# Designing a minibinder against a DUF4376 domain-containing protein

The target is a DUF4376 domain-containing protein from Hyphomicrobiales.

Target sequence: MSWALIIDDTVHEVFAEKPVLHPSLDLVEVASDVEPGWRRINGVIAPPPDPTLEERRTALIAAVGFIANRMVAEGAPYLGQRIALDEGSRADITGMATTAVAAAGGAVPWPESYSLGWITQANSRLALPTPADGLALAAAVGDYYARIRQHARTLKDVLIAATDEAALHAIDITAGWPDE

Starting binder sequence: SEEKLKELIEELIEEVAKRNPEAGEKVMAYFYNGHLVASRHLILKLAEETDDPEVKKILEELAELVEELIEEEEKQ

This is the structural model for those sequences.
């Protein structure tokens, strides 16, 4: 026989001998095979079942979302630098690209504030001497962001379509991302 | 913060999944479904079983991070 500390109907810790703990703690004598992570349901302490197919699918879909968010936080590679991809940075790139189009068409000059360079994630300046340089940055960074979103969607679609554990296991959610 | 801790845990779970897909999937399933104590216990069992010292080190670090997350959530 062993002793289990129960928190929220979950075995948190198991002791070979009755521990000296605060009397308000839920301490229960249990069979010696009980392990942390076992759950108490209707007074019965049992091992957690293996995750269901749907629990495994849900976890993999969430993990795809996490990977995508991490890649956005790391920024887009461009000319040996990382360009920030947060929502504000993407809006700023759009504004620069719009100005670059207008400047290329002669409607406005290419502002000195852009020609001084794009401030990278590492706080360096990536030169944009002409509107064409600005458009090249915007196109490359925009495509990188779109590829993250496309790959995340593709992985989620195949995870949703998987019909058994073998099919889920065959899907490598860590592969195929841009700049891998 | 709790969000940063979850991010670190998720990164290490991915490393486990790359090296041992079956183990990584089970850990992911427990973790993402809120079974943190079961997840940590499974991670420690896998660390005892593996002969790969790189995988063992990753699993031990992962177990420590999951324990920190358990403690953070218990404070709330």
């Amino acid at each position: 026989m062993s002793w289990a500390l129960i928190i929220d109907d979950t075995v948190h810790e198991v002791f070979a001998e009755k521990p000296v703990l605060h009397p308000s703690l839920d301490l229960v004598e249990v069979a010696s095979d009980v392990e942390p992570g076992w759950r108490r349901i209707n007074g019965v302490i049992a091992p957690p079942p293996d995750p269901t197919l749907e629990e495994r699918r849900t976890a993999l879909i969430a993990a795809v979302g996490f990977i995508a968010n991490r890649m956005v936080a790391e920024g887009a590679p461009y000319l040996g630098q990382r360009i920030a991809l947060d929502e504000g940075s993407r809006a700023d790139i759009t504004g620069m690209a719009t100005t670059a189009v207008a400047a290329a068409g002669g409607a406005v000059p290419w502002p000195e504030s852009y020609s001084l360079g794009w401030i990278t994630q590492a706080n360096s300046r990536l030169a944009l001497p002409t509107p064409a340089d600005g458009l090249a940055l915007a196109a490359a960074v925009g495509d990188y962001y779109a590829r993250i979103r496309q790959h995340a969607r593709t992985l989620k679609d195949v995870l949703i379509a998987a019909t058994d554990e073998a099919a889920l296991h065959a899907i490598d959610i860590t592969a195929g991302w841009p700049d891998e | 913060s709790e969000e940063k801790l979850k991010e670190l845990i998720e990164e290490l779970i991915e490393e486990v999944a790359k090296r041992n897909p079956e183990a990584g999937e089970k850990v992911m399933a427990y973790f993402y479904n809120g079974h943190l104590v079961a997840s940590r216990h499974l991670i420690l069992k896998l660390a005892e079983e593996t002969d790969d010292p790189e995988v063992k080190k990753i699993l031990e670090e992962l177990a420590e991070l999951v324990e920190e997350l358990i403690e953070e959530e218990e404070k709330q």

All structures and changes in binding described here are computed predictions, and none has been checked by measurement.

Mutant 1. The binder takes two mutations, glutamate 10 to lysine and tyrosine 32 to lysine. Glu10 rests against the target's Phe66, while Tyr32 covers the target's Ala59, Ala62 and Ala63. Against the starting sequence, the pair is predicted to make a far poorer binder. No reliable binding pose emerges. A charged lysine probably suits the nonpolar alanine patch badly, though either mutation could be responsible.

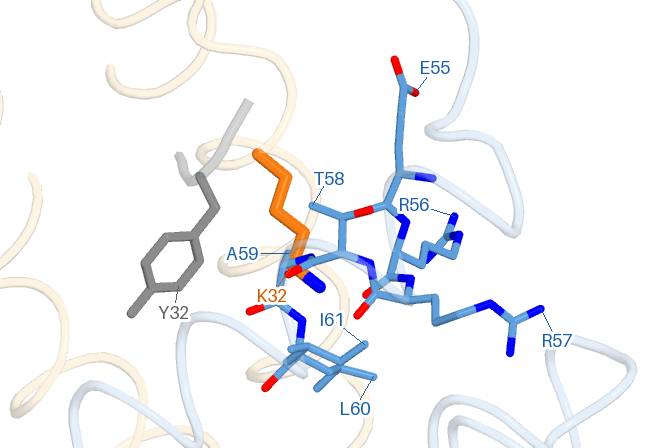
Tyrosine 32 to lysine, overlaid on the parent's pose near target Glu55, Arg56 and Ala59, with the old side chain gray, the new one orange and target residues blue. Here and below, any dashes link polar atoms that lie close in one sampled model; only those that persist from model to model count as bonds in the text.

Mutant 2. Valine 37 to lysine changes a residue in the binder's third helix that nestles among the target's Thr10, His12, Pro36 and Gly37. The modelled mutant engages the target less strongly than the parent sequence does. Its placement is uncertain, but this snug site plausibly has little room for a long, charged side chain.

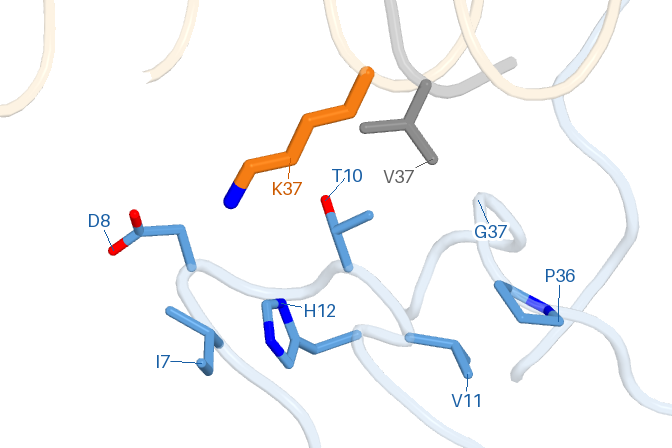
Valine 37 to lysine, with target Thr10, His12, Pro36 and Gly37.

Mutant 3. Asparagine 33 to methionine replaces a second-helix residue that touches the target's Glu55 and hydrogen bonds to its backbone. Computationally, this binder compares favorably with the parent sequence, and it becomes the new parent. Met33 gives up the hydrogen bond but stays against Glu55 and reaches the target's Pro51. The added nonpolar contact seems to outweigh the lost bond.

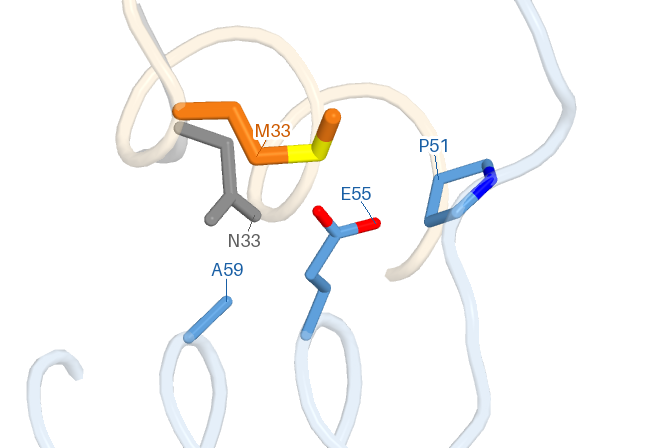
Asparagine 33 to methionine, with target Pro51, Glu55 and Ala59.

Mutant 4. Histidine 41 to isoleucine removes a third-helix ring that hydrogen bonds to the target's Glu35 and lies against both it and Pro36. If tested, this mutant should come out far behind the parent sequence. There is no trustworthy pose to explain why. One possibility is that isoleucine, which branches right beside the backbone, fits this helical position poorly.

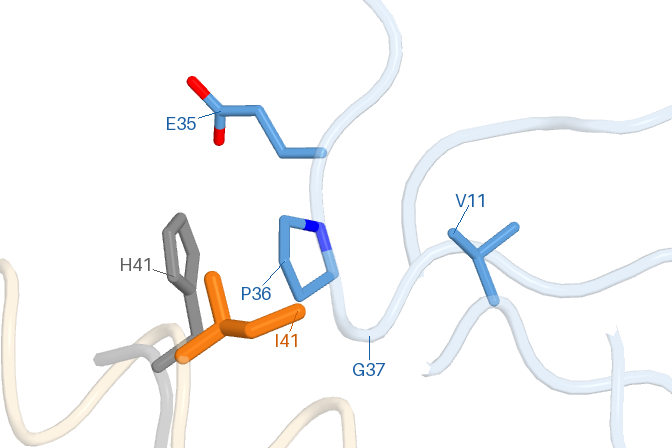
Histidine 41 to isoleucine, overlaid on the parent's pose near target Glu35, Pro36 and Gly37.

Mutant 5. Alanine 29 to isoleucine enlarges a second-helix residue that touches the target's Pro51 and Arg56. The change is predicted to make a far better binder than the parent sequence, and it is carried forward. Ile29 keeps both contacts and adds the target's Ala59, probably filling space that alanine's lone methyl group leaves empty.

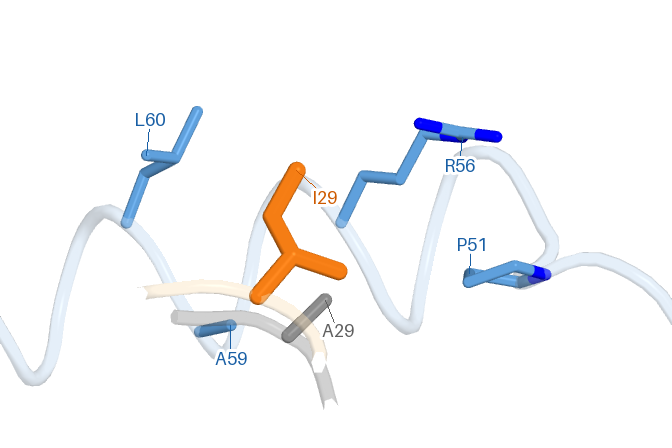
Alanine 29 to isoleucine, with target Pro51, Arg56, Ala59 and Leu60.

Mutant 6. Histidine 41 to valine alters a residue that, in the current parent, leans on the target's Glu35 and Pro36. In the model, this mutant engages the target far less strongly than the parent sequence. Val41 touches Pro36 and Gly37 but no longer Glu35, and the binder's Val37 loses its own contact with Pro36. Valine branches as isoleucine does, which again suggests a problem of shape.

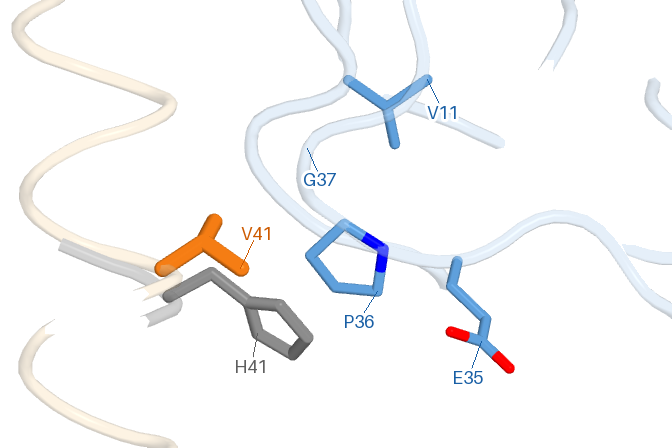
Histidine 41 to valine, with target Glu35, Pro36 and Gly37.

Mutant 7. Glutamate 74 to glutamine neutralizes a residue in the binder's fourth helix that touches the target's Ile7 and hydrogen bonds to its His12. Computed binding is comparable to that of the parent sequence, which stays in place. Gln74 keeps the hydrogen bond and loses Ile7, so the negative charge appears dispensable.

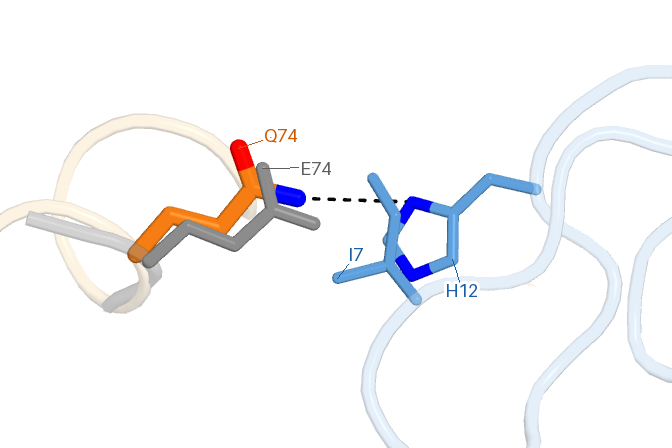
Glutamate 74 to glutamine, with target Ile7 and His12.

Mutant 8. Glutamate 11 to lysine comes with histidine 41 to tyrosine. In the parent, Glu11 touches the target's Phe66, and His41 its Glu35 and Pro36. In a test, the pair would be expected to finish behind the parent sequence. Lys11 has no lasting contact, while Tyr41 stretches across the target's Glu35, Trp38, Pro47 and Pro48. That wider reach brings no net benefit, though the two effects cannot be separated.

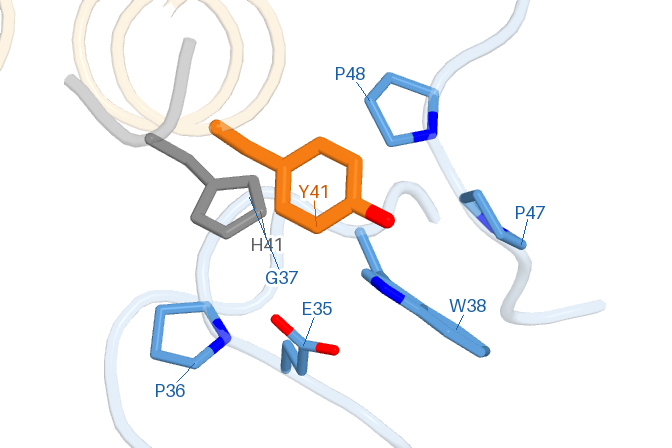
Histidine 41 to tyrosine, with target Glu35, Trp38, Pro47 and Pro48.

Mutant 9. Tyrosine 32 to phenylalanine removes the hydroxyl from the ring covering the target's Ala59, Ala62 and Ala63. The prediction is a better binder than the parent sequence, and the mutation is kept. Phe32 holds the same alanines and adds the target's Phe66, which the binder's Lys6 and Glu7 now touch too. A wholly nonpolar ring likely matches this greasy patch better.

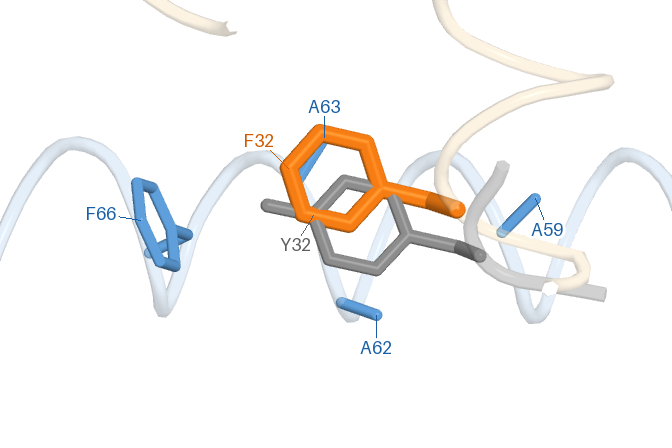
Tyrosine 32 to phenylalanine, with target Ala59, Ala62, Ala63 and Phe66.

Mutant 10. Glutamate 11 to leucine is paired with tyrosine 30 to alanine. Glu11 now forms a salt bridge with the target's Arg70, close to the target's own Glu74, and Tyr30 rests on the target's Pro51. The modelled mutant holds the target far less strongly than the parent sequence does. Leu11 still touches Arg70 but cannot pair with its charge, and Ala30 makes no consistent contact. Either loss could account for the drop.

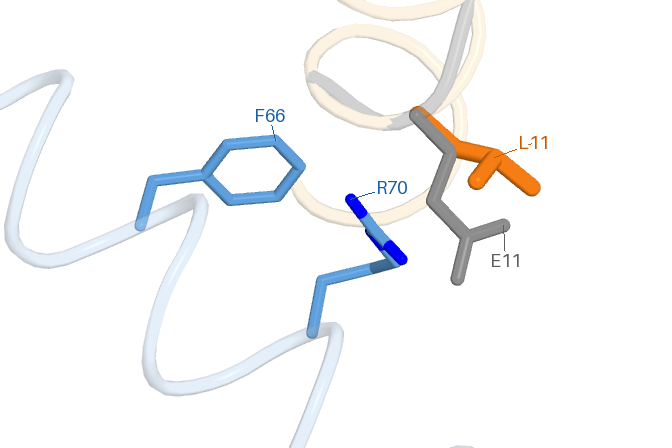
Glutamate 11 to leucine, with the parent overlaid on the mutant's pose near target Phe66 and Arg70.

Mutant 11. Methionine 33 to histidine accompanies lysine 45 to tyrosine. Met33 lies against the target's Pro51 and Glu55, and Lys45 forms a salt bridge with its Glu35. Computationally, this mutant binds much less favorably than the parent sequence. It cannot be placed with confidence, so blaming the lost methionine packing or the lost charge pair is guesswork.

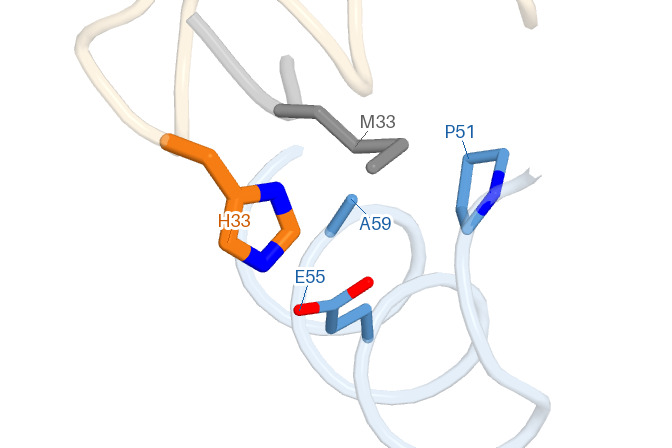
Methionine 33 to histidine, with target Pro51, Glu55 and Ala59.

Mutant 12. Glutamate 11 to arginine is combined with histidine 41 to tryptophan. Glu11 pairs with the target's Arg70, while His41 touches the target's Pro36 and hydrogen bonds to its Glu35. If tested, the combination should trail the parent sequence by a wide margin. Trp41 keeps the hydrogen bond and reaches the target's Trp38, Pro47 and Pro48, but Arg11 finds no stable partner. The broken salt bridge is a plausible cause, and tryptophan's bulk may contribute.

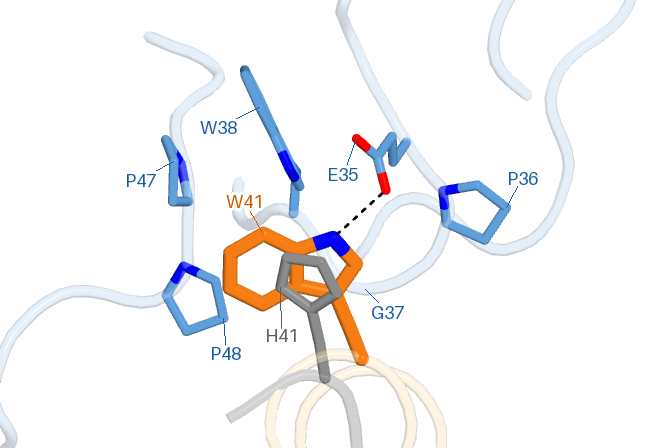
Histidine 41 to tryptophan, with target Glu35, Trp38, Pro47 and Pro48.

Mutant 13. Glutamate 74 to lysine reverses the charge of a binder residue that hydrogen bonds to the target's His12. Predicted binding is essentially unchanged, and the parent sequence is retained. Lys74 trades the bond for contact with the target's Ile7. Together with the glutamine result, this suggests that the position contributes little.

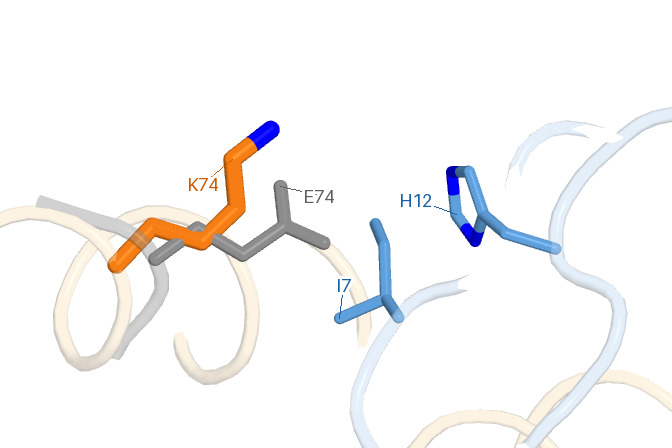
Glutamate 74 to lysine, with target Ile7 and His12.

Mutant 14. Tyrosine 30 to isoleucine joins valine 37 to arginine. Tyr30 touches the target's Pro51, and Val37 sits among its Thr10, His12, Pro36 and Gly37. The mutant is computed to engage the target far more weakly than the parent sequence. No convincing pose is found. Arginine may be as awkward as lysine at position 37, although losing the Tyr30 ring could also matter.

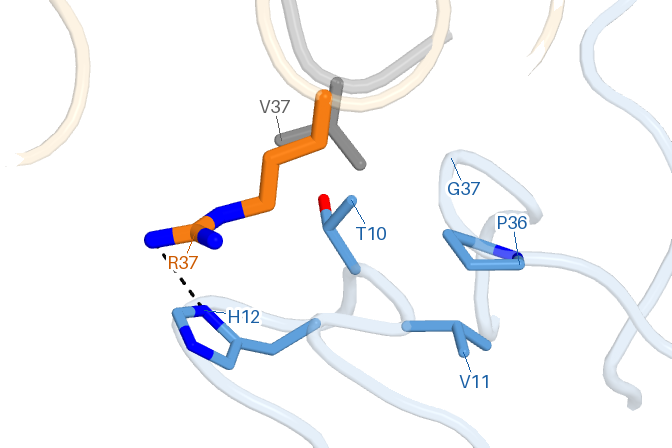
Valine 37 to arginine, with target Thr10, His12, Pro36 and Gly37.

Mutant 15. Glutamate 25 to glutamine comes with histidine 41 to alanine. Glu25, in the second helix, hydrogen bonds to the target's His169, and His41 to the target's Glu35. Computationally, the pair binds more favorably than the parent sequence, and both mutations are kept. Gln25 retains its His169 bond and adds one to the backbone of the target's Leu168, probably because an amide can donate a hydrogen bond. Ala41 touches only the target's Pro36, and its small size may help the binder's Arg40 form a new hydrogen bond to the backbone of the target's His12. Neither mutation can be credited alone.

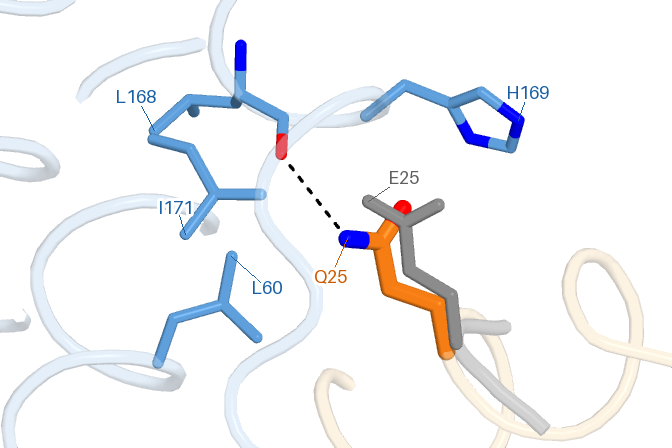
Glutamate 25 to glutamine, with target Leu168 and His169.

Mutant 16. Glutamate 11 to arginine now appears by itself, replacing a residue that pairs with the target's Arg70 but sits near the like-charged target Glu74. If tested, it should land far behind the parent sequence. Arg11 gains a salt bridge to that glutamate, but the one to Arg70 is lost and the binder shifts, shedding first-helix contacts with the target's Phe66 and Ile67. The original charge pair probably helps hold this helix in position.

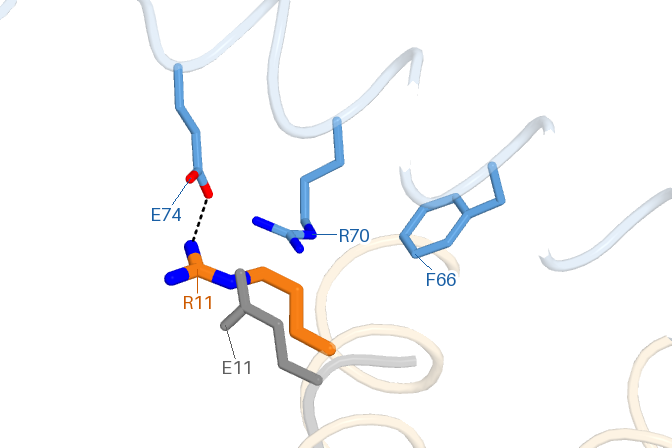
Glutamate 11 to arginine, with target Phe66, Arg70 and Glu74.

The best design overall is mutant 15, which has a confidently modelled interface and is predicted to bind far better than the start. It carries glutamate 25 to glutamine, alanine 29 to isoleucine, tyrosine 32 to phenylalanine, asparagine 33 to methionine and histidine 41 to alanine.

Final binder sequence: SEEKLKELIEELIEEVAKRNPEAGQKVMIYFFMGHLVASRALILKLAEETDDPEVKKILEELAELVEELIEEEEKQ

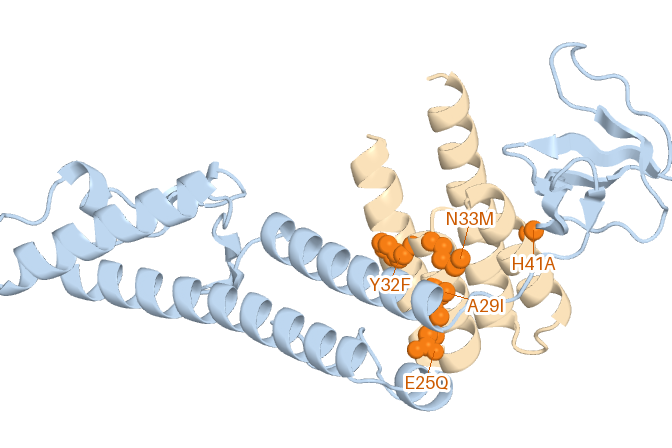
The whole final complex, with the target pale blue, the binder pale orange and the side chains that differ from the start as orange spheres.

Against this target, the predictions favor substantial nonpolar side chains along the binder's second helix. In the final model, Ile29 meets the target's Arg56 and Leu60, Phe32 covers its alanine patch and Phe66, and Met33 lies against its Pro51 and Glu55. Around that core, they favor a glutamate at binder position 11 to pair with the target's Arg70, and a compact valine at 37. A hydrogen-bonding glutamine at 25 and a small alanine at 41 are favored as a pair, while binder position 74 tolerates either charge or none.

The predictions argue against a positive charge at binder position 11 or 37, and against valine or isoleucine at 41. Lysine at 32, larger rings at 41 and replacing Tyr30 also look risky, though that evidence comes only from double mutants.